Interviewer: The target is a haloacid dehalogenase-like hydrolase from Pseudomonadota, possibly a single domain of it: MPRLTSGAIVGIDFDNTIISYDHLILAAAIRQDLVSEDAVANKKTLRDAIRLLPNGEVHWQKIQAEVYGPEIAGAELIAGVSQFLTRCGVAGVKLYIVSHKTTVANYDTTNTNLRDAAMAWIESRDLFSKSGGSLVSEQVNFAMTLEEKVARIETLGCSYFIDDLTEVFDHPQFPSGVEKMLLDRSRPASAPTSGAFANWYDITDYLLGDD

The starting design is a 77-residue minibinder: QYKKKYQVIVQKYGYFKDGVLVTQTIITIYPDDSDDDNDNGPPIVIIISNDPDAPGYPPPGRTMLSVEMFEIEVEVE

Predicted starting complex, target first:
């Protein structure tokens, strides 16, 4: 019997859990001669390399402003998310997106609202339609602080929360009744360990069972 | 209690002033727990130099002598 049944509630992080900026960051960094053309398309690796440069934090924050804001249309849907959404729709699961996201990026000269950009991207990828009603626009929640995000996870009544960051799960106010599910795409896709998953297909099998 | 992670970058620069080698070390500390770096505010910057007038940024033309990056964890109540 799958862990998720009709009426179950799952909360999901957005950045680096549903959406990947990796290739946009790489393209911007190459265009600005901040990394080599052979660099790996991985946000943390690119950020760390750029931050080591003279004036590196300013370079990094400008790239982040560009890719999270005006250029977000080119960001990729992480593999397996579409299948998860479809399976949740069939099972009658309720989904929330809970994202720690400000409205304005540092160094943004385009006046782009980051939350509006995120919503436009979600719509452009048909995520609401793919979810078969499990996720609707009113179920996307943005928080200004980590504390607000943690409080929202509790208020929404999530039974599970999926996130790529361990710091959200280690927060002292994280609700004890919510099962913590870490998406760590850097780990080998051998077997899942307790509470950590290498990809969305393993998350889907865990929550909804083999197809 | 839990631990909060910080990324630390240590950059050391050198230049000559009046024939004497001056060094400037800039230590920058970032929280490493957010996908949106804009929420973290400015990093903490510590400047160590044998020149009391050393600026917070190295001016153009200063040679970077070394750079090191590591992560630290601090216990939080």
């Amino acid at each position: 019997m799958p862990r998720l049944t009709s009426g179950a509630i799952v909360g999901i992080d957005f950045d680096n859990t549903i959406i990947s900026y990796d290739h946009l960051i790489l393209a911007a960094a190459i265009r600005q001669d901040l990394v080599s053309e052979d660099a790996v398309a991985n946000k943390k690796t690119l950020r760390d390399a750029i931050r080591l440069l003279p004036n590196g934090e300013v370079h990094w924050q400008k790239i982040q402003a560009e890719v999270y804001g005006p250029e977000i249309a080119g960001a990729e849907l992480i593999a397996g998310v579409s299948q998860f959404l479809t399976r949740c729709g069939v099972a009658g699961v309720k989904l929330y997106i809970v994202s720690h996201k400000t409205t304005v990026a540092n160094y943004d000269t385009t006046n782009t609202n980051l939350r509006d950009a995120a919503m436009a991207w979600i719509e452009s990828r048909d995520l609401f339609s793919k979810s078969g009603g499990s996720l609707v626009s009113e179920q996307v929640n943005f928080a200004m602080t980590l504390e607000e995000k943690v409080a929202r996870i509790e208020t929404l009544g999530c039974s599970y929360f999926i996130d790529d960051l361990t710091e959200v799960f280690d927060h002292p106010q994280f609700p004890s009744g919510v099962e913590k599910m870490l998406l760590d795409r850097s780990r080998p896709a051998s077997a899942p360990t307790s509470g950590a998953f290498a990809n969305w297909y393993d998350i889907t099998d865990y929550l909804l069972g083999d197809d | 209690q839990y631990k909060k992670k910080y990324q630390v970058i240590v950059q050391k620069y050198g230049y000559f002033k009046d024939g004497v080698l001056v060094t400037q070390t800039i230590i920058t500390i970032y929280p490493d727990d957010s996908d949106d770096d804009n929420d973290n505010g400015p990093p903490i910057v510590i400047i160590i130099s044998n020149d009391p007038d050393a600026p917070g940024y190295p001016p153009p033309g200063r040679t970077m002598l070394s750079v090191e990056m590591f992560e630290i964890e601090v216990e939080v109540e």

Where do the two meet?

Designer: The binder's strands lie against the target's Asp48, Arg51 and Leu52, with Gln7 and Gln11 making hydrogen bonds and Ile9, Tyr30, Val67 and Met69 packing. An acidic binder loop reaches toward the target's Lys43, Gln64 and Tyr68, while binder Tyr2 rests on target Pro172. All structures and effects on binding here are computed, reflecting how a structure predictor judges the interface, and none is measured.

Interviewer: What happens with D32K and D37Q?

Designer: Predicted binding is about the same, so the starting design remains the parent sequence. Binder Asp32 forms salt bridges with the target's Lys44 and Arg47, whereas lysine puts a like charge beside Lys44. The pose shifts, and the new Gln37 packs against target Gln64, Tyr68 and Leu114. The gain may offset the loss.

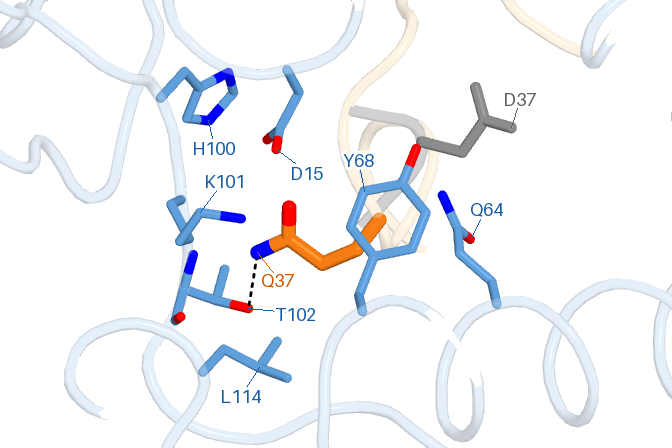
D37Q near target Gln64, Tyr68 and Leu114, with the old binder laid onto the new pose, the old side chain gray, the new one orange and target residues blue. The close-ups each come from a single predicted structure, whose polar contacts are dashed; the text counts only contacts that most of the models share.

Interviewer: And D32V with D35E?

Designer: The pair is predicted to be tolerated, with no gain, and is not kept. Valine gives up the salt bridges. Binder Glu35 leans on target Leu165, replacing aspartate's backbone hydrogen bonds with target Lys43, Gln64 and Tyr68. Those polar contacts appear replaceable.

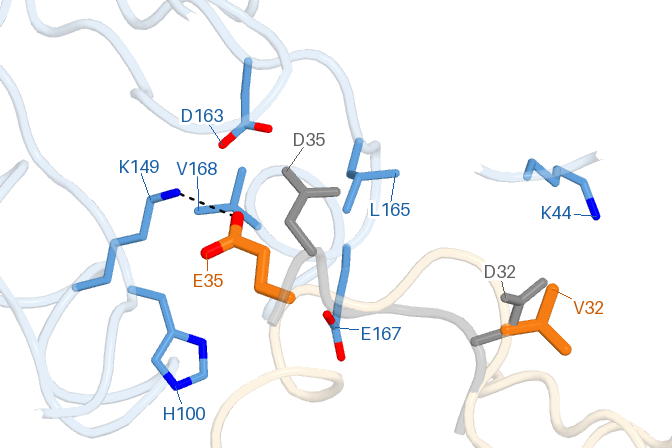
D35E and D32V, with target Lys44, Leu165 and Glu167.

Interviewer: What about D37G and N40F?

Designer: This variant is predicted to bind more tightly and becomes the parent sequence. Binder Asn40 has no consistent partner, but phenylalanine nestles against the target's Gln64, Tyr68, Ala105 and Leu114, with a backbone hydrogen bond to Asn106. Position 37 only grazes the target in either form. Burying an aromatic ring on this largely nonpolar patch is the likely benefit, though glycine may help the loop bend.

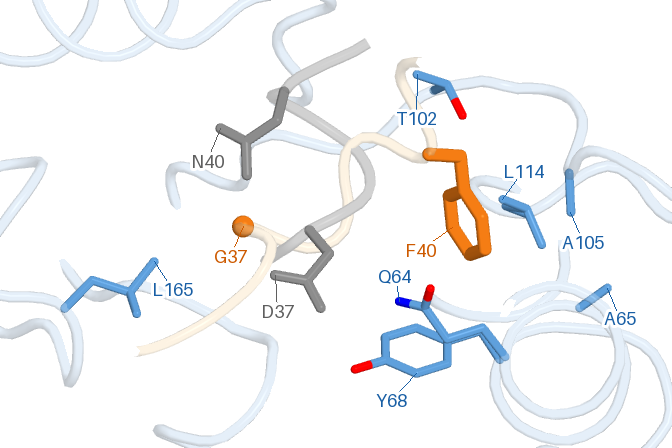
N40F and D37G near target Gln64, Tyr68, Ala105 and Leu114, with the old binder laid onto the new pose.

Interviewer: How do I9V and P58A fare?

Designer: The modelled interaction gets stronger, and both edits carry forward. Valine, being shorter than isoleucine, makes less contact with target Arg51. Binder Ala58 gains a backbone hydrogen bond to target Asn55, which proline only brushes. Replacing proline frees a backbone NH and loosens the loop, which could help, but the two edits cannot be separated.

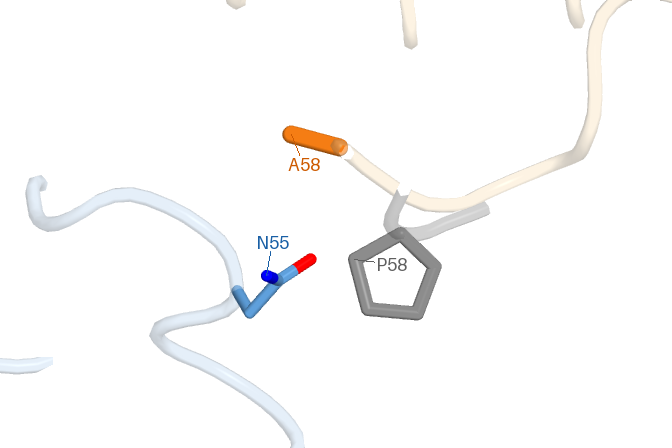
P58A beside target Asn55.

Interviewer: What does R62G do?

Designer: It is expected to enhance affinity and joins the parent sequence. Neither arginine nor glycine at this loop position holds a contact with the target. Binder Phe40 recovers a backbone hydrogen bond to target Asn106, lost with the previous edits, while binder Asp35 loses one to target Lys43. Any benefit is presumably indirect, perhaps through loop shape.

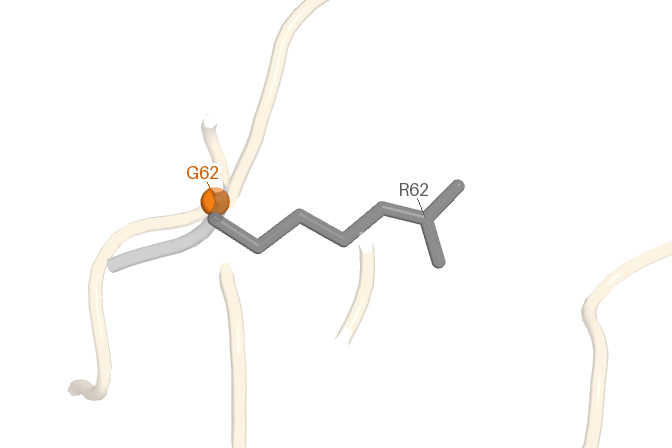
R62G, with no target residue close enough to draw.

Interviewer: Take D39N with M69L.

Designer: That ranks lower and is dropped. In this parent sequence, Asp39 forms salt bridges with the target's Lys43 and Arg47, and neutral asparagine keeps no stable contact. Leucine packs on target Asp48 and Leu52 as methionine does. The lost charge is the visible suspect, though leucine's branched shape could also matter.

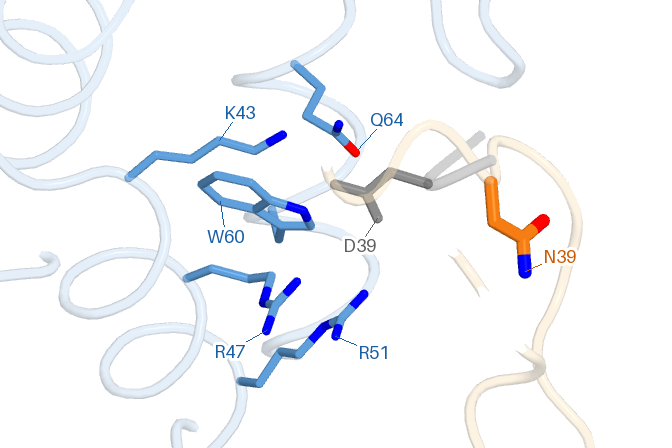
D39N, with target Lys43, Arg47 and Gln64.

Interviewer: And M64Q by itself?

Designer: It is predicted to bind more weakly, so methionine stays. Binder Met64 packs against target Pro54, whereas glutamine only skims Leu52, Leu53 and Pro54. A polar amide is probably a poorer partner for that nonpolar stretch.

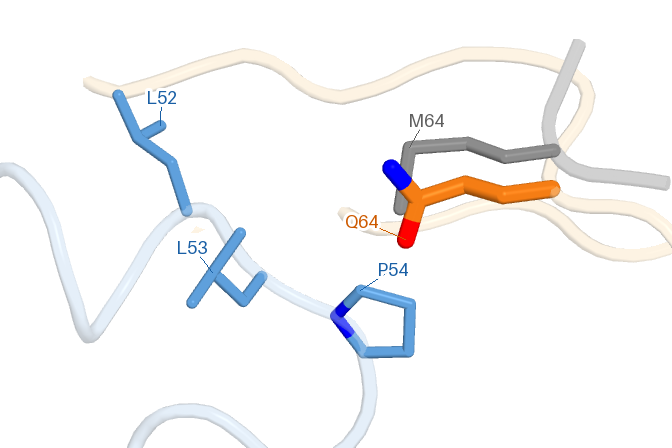
M64Q beside target Leu52, Leu53 and Pro54.

Interviewer: What comes of Q11R and Y57R?

Designer: The modelled interaction gets much weaker, and neither is kept. Binder Gln11 hydrogen-bonds to the backbone of target Leu52 and Leu53, and arginine shifts this to Arg51 and Leu53. Binder position 57 stays peripheral. Elsewhere, binder Asp36 and Phe40 lose hydrogen bonds to target Asn16 and Asn106. Extra positive charge near target Arg51 may be unwelcome, but either edit could be responsible.

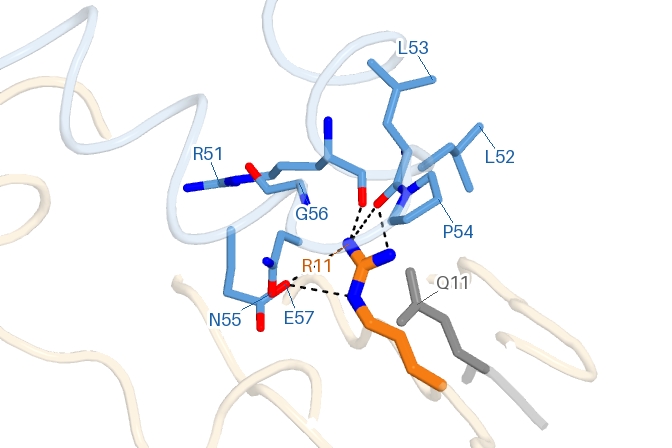
Q11R, with target Arg51, Leu52, Leu53 and Pro54.

Interviewer: How about Q11H with D32E?

Designer: These are predicted to be advantageous, giving a new parent sequence. Histidine hydrogen-bonds to the backbone of target Arg51, Leu52 and Leu53, adding Arg51 to glutamine's partners, and also packs on Leu52. Binder Val9 now packs on Arg51 too. Position 32 has only glancing contacts before and after, so I suspect the ring, which offers both polar atoms and a flat face.

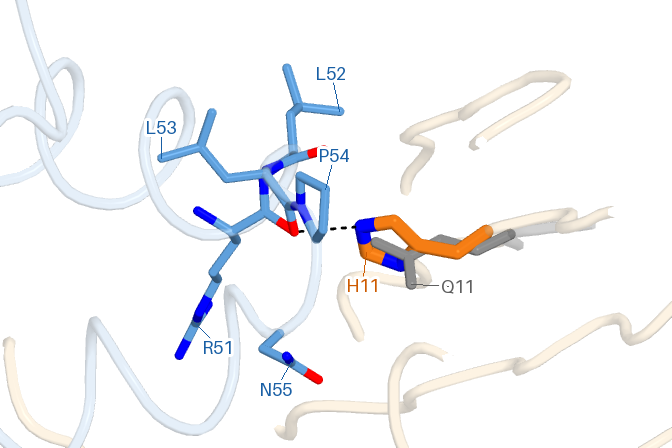
Q11H beside target Arg51, Leu52 and Leu53.

Interviewer: What follows from Y57E and M64Q?

Designer: Together they are expected to reduce affinity and are set aside. Binder position 57 just brushes target Asn55 either way, and glutamine still packs on Pro54. Binder Tyr2 slips off target His171, while the acidic loop gains contacts. Those changes offer no clear explanation.

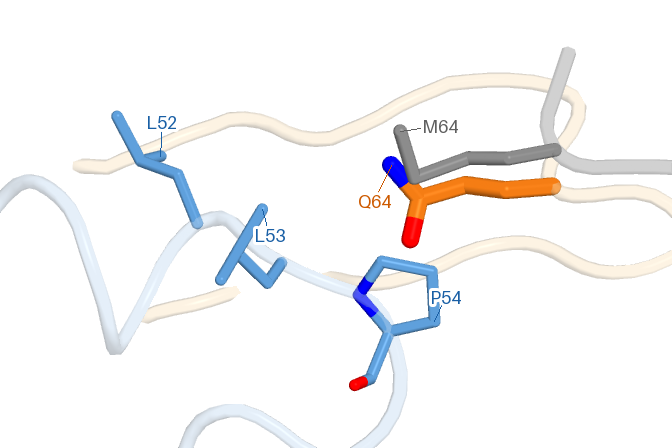
M64Q from the pair with Y57E, near target Leu52, Leu53 and Pro54.

Interviewer: And M64Q alone, on this parent sequence?

Designer: It ranks lower, so the edit needs no help from Y57E to do predicted harm. Both side chains pack on target Pro54, and nothing else shifts. I infer that the nonpolar character of the contact matters, beyond simply touching.

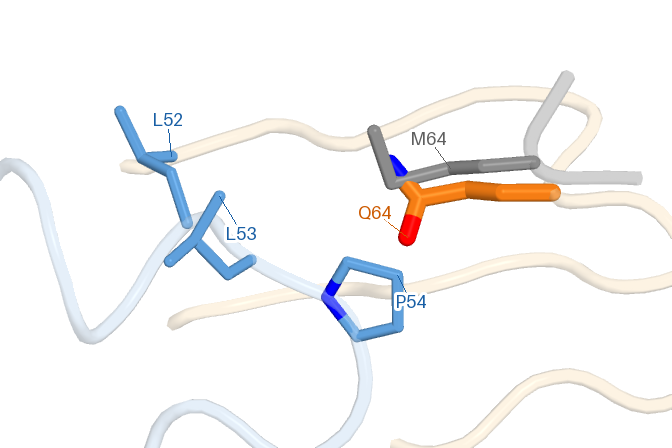
M64Q alone, with target Leu52, Leu53 and Pro54.

Interviewer: Suppose D39G accompanies M64Q.

Designer: Predicted binding is weaker, and the parent sequence stands. Binder Asp39 now only grazes target Thr102, and glycine loses even that. Glutamine sits loosely by target Pro54, and binder Asp36 approaches the like-charged target Asp15. Since M64Q ranks lower alone, this says little about glycine.

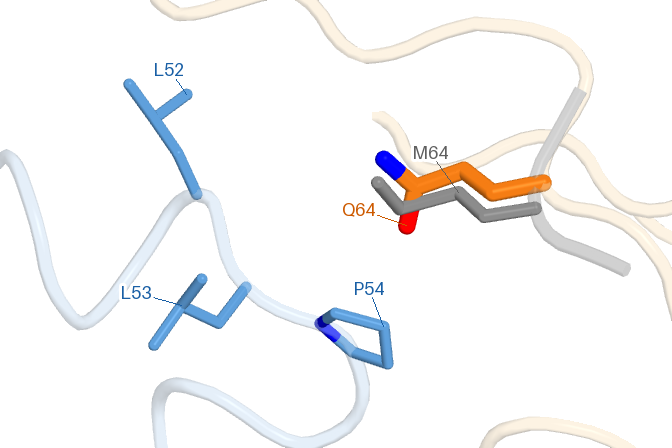
M64Q from the pair with D39G, beside target Leu52, Leu53 and Pro54.

Interviewer: What about D39E and M69Q?

Designer: They are predicted to be severely damaging and are discarded. Glutamate keeps the charge and remains at the fringe. Binder Gln69 retains methionine's packing on target Leu52 but not on Asp48, and binder Gln7 loses its hydrogen bonds to Asp48 and Arg51. Methionine may support that neighboring network, though D39E could share the cost.

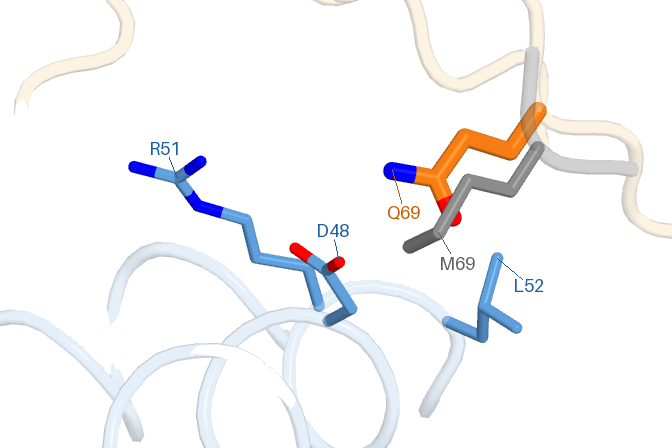
M69Q, with target Asp48, Arg51 and Leu52.

Interviewer: And A58S with M69K?

Designer: The modelled interaction weakens, so neither carries forward. Serine keeps the backbone hydrogen bond to target Asn55 and adds packing. Lysine still lies on target Leu52 and forms a salt bridge with Asp48, yet binder Gln7 again loses both hydrogen bonds. The new charge pair may not repay the network it seems to displace.

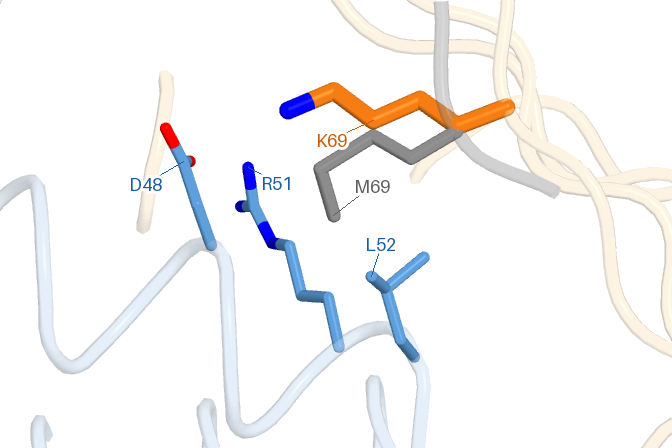
M69K beside target Asp48, Arg51 and Leu52.

Interviewer: Does D33S change anything?

Designer: It ranks about level and is not adopted. Binder Asp33 only skirts target Leu165 and Glu167, and serine brushes Glu167 alone. Removing a negative charge near glutamate might seem useful, but the contact is probably too marginal.

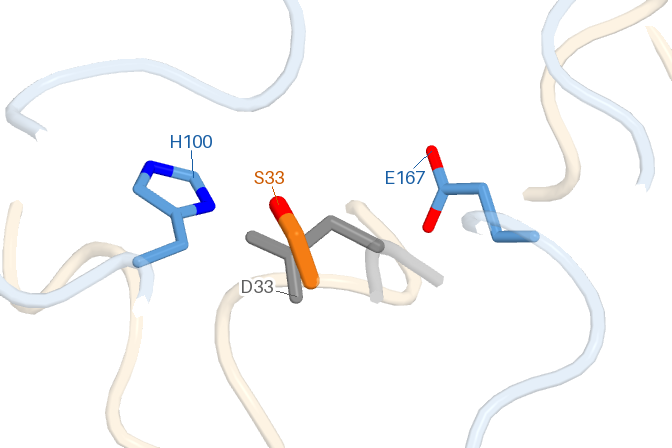
D33S, with target His100 and Glu167.

Interviewer: How do Y2R and Y13E turn out?

Designer: The variant is predicted to bind more weakly and is left behind. Binder Tyr2 packs on target His171 and Pro172, whereas arginine moves to Asp170, packing there and hydrogen-bonding to its backbone. Position 13 stays marginal. The acidic loop gains salt bridges, but binder Phe40 loses its backbone bond to target Asn106. Giving up the ring contacts plausibly contributes.

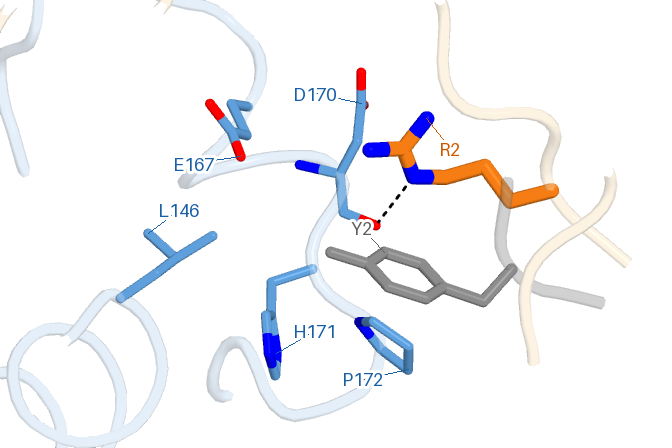
Y2R near target Asp170, His171 and Pro172.

Interviewer: What happens with H11T and P43M?

Designer: They are expected to reduce affinity sharply, and both are rejected. Threonine keeps none of histidine's contacts with target Arg51, Leu52 and Leu53, probably because it is too short. Methionine loses binder Pro43's light contacts, and binder Phe40 comes off target Gln64 and Tyr68. Two anchors suffer together, so the cause cannot be assigned to one edit.

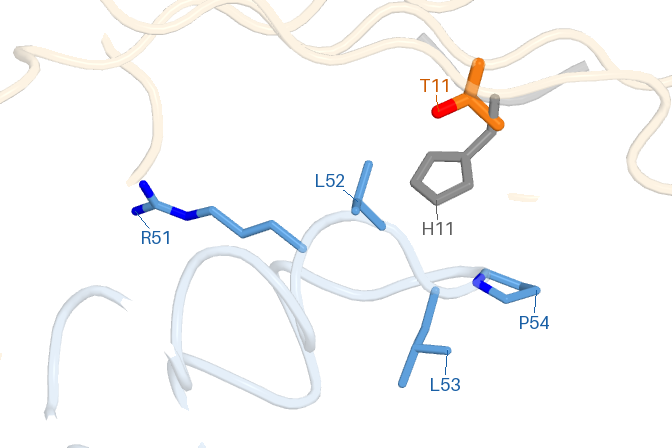
H11T, with target Arg51, Leu52 and Leu53.

Interviewer: And G56D?

Designer: It is predicted to be tolerated, without benefit, so glycine stays. Binder Gly56 is in slight contact with target Glu57, and aspartate finds no lasting partner. The position seems to lie outside the working interface.

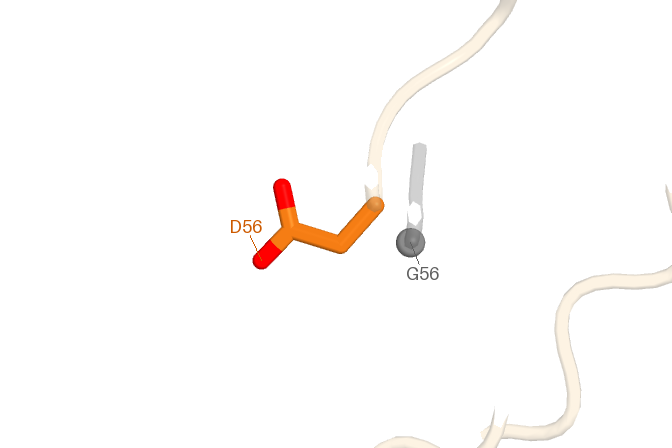
G56D, with no target residue near enough to show.

Interviewer: Which design is best overall?

Designer: The one carrying I9V, Q11H, D32E, D37G, N40F, P58A and R62G. It ranks far higher than the start, and its interface is predicted with confidence: QYKKKYQVVVHKYGYFKDGVLVTQTIITIYPEDSDDGNDFGPPIVIIISNDPDAPGYAPPGGTMLSVEMFEIEVEVE

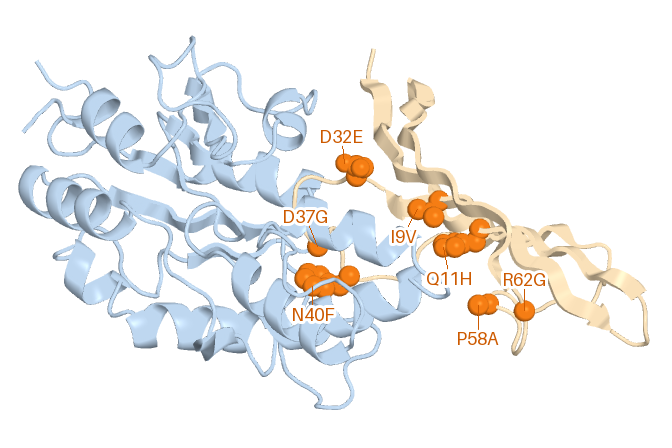
The whole final complex, with the target pale blue, the binder pale orange and side chains that differ from the start as orange spheres.

Interviewer: So what does this target want from a binder?

Designer: The predictions favor two anchors. One is an aromatic ring at binder position 40, against the target's Gln64, Tyr68, Ala105 and Leu114. The other is histidine at binder position 11, hydrogen-bonding to the target backbone from Arg51 to Leu53. Both arrive in paired edits, so their individual importance is inferred.

Around them, the predictions favor nonpolar side chains: Val9 on target Arg51, Met64 on Pro54, and Val67 and Met69 on Leu52. Binder Gln7 supplies hydrogen bonds to target Asp48 and Arg51, Tyr30 packs on Arg51 and Glu57, and Tyr2 covers His171 and Pro172. In the binder's loops, Ala58 bonds through its backbone to target Asn55, Asp36 pairs with target Lys43, and glycine beats arginine at 62, while positions 32, 33 and 56 look permissive.

The clearest thing to avoid is glutamine at binder position 64. Replacing Met69, Asp39 or Tyr2, or putting arginine or threonine at 11, also ranks lower, though always alongside another edit. An added salt bridge is no guarantee of tighter predicted binding when existing packing or hydrogen bonds are lost with it.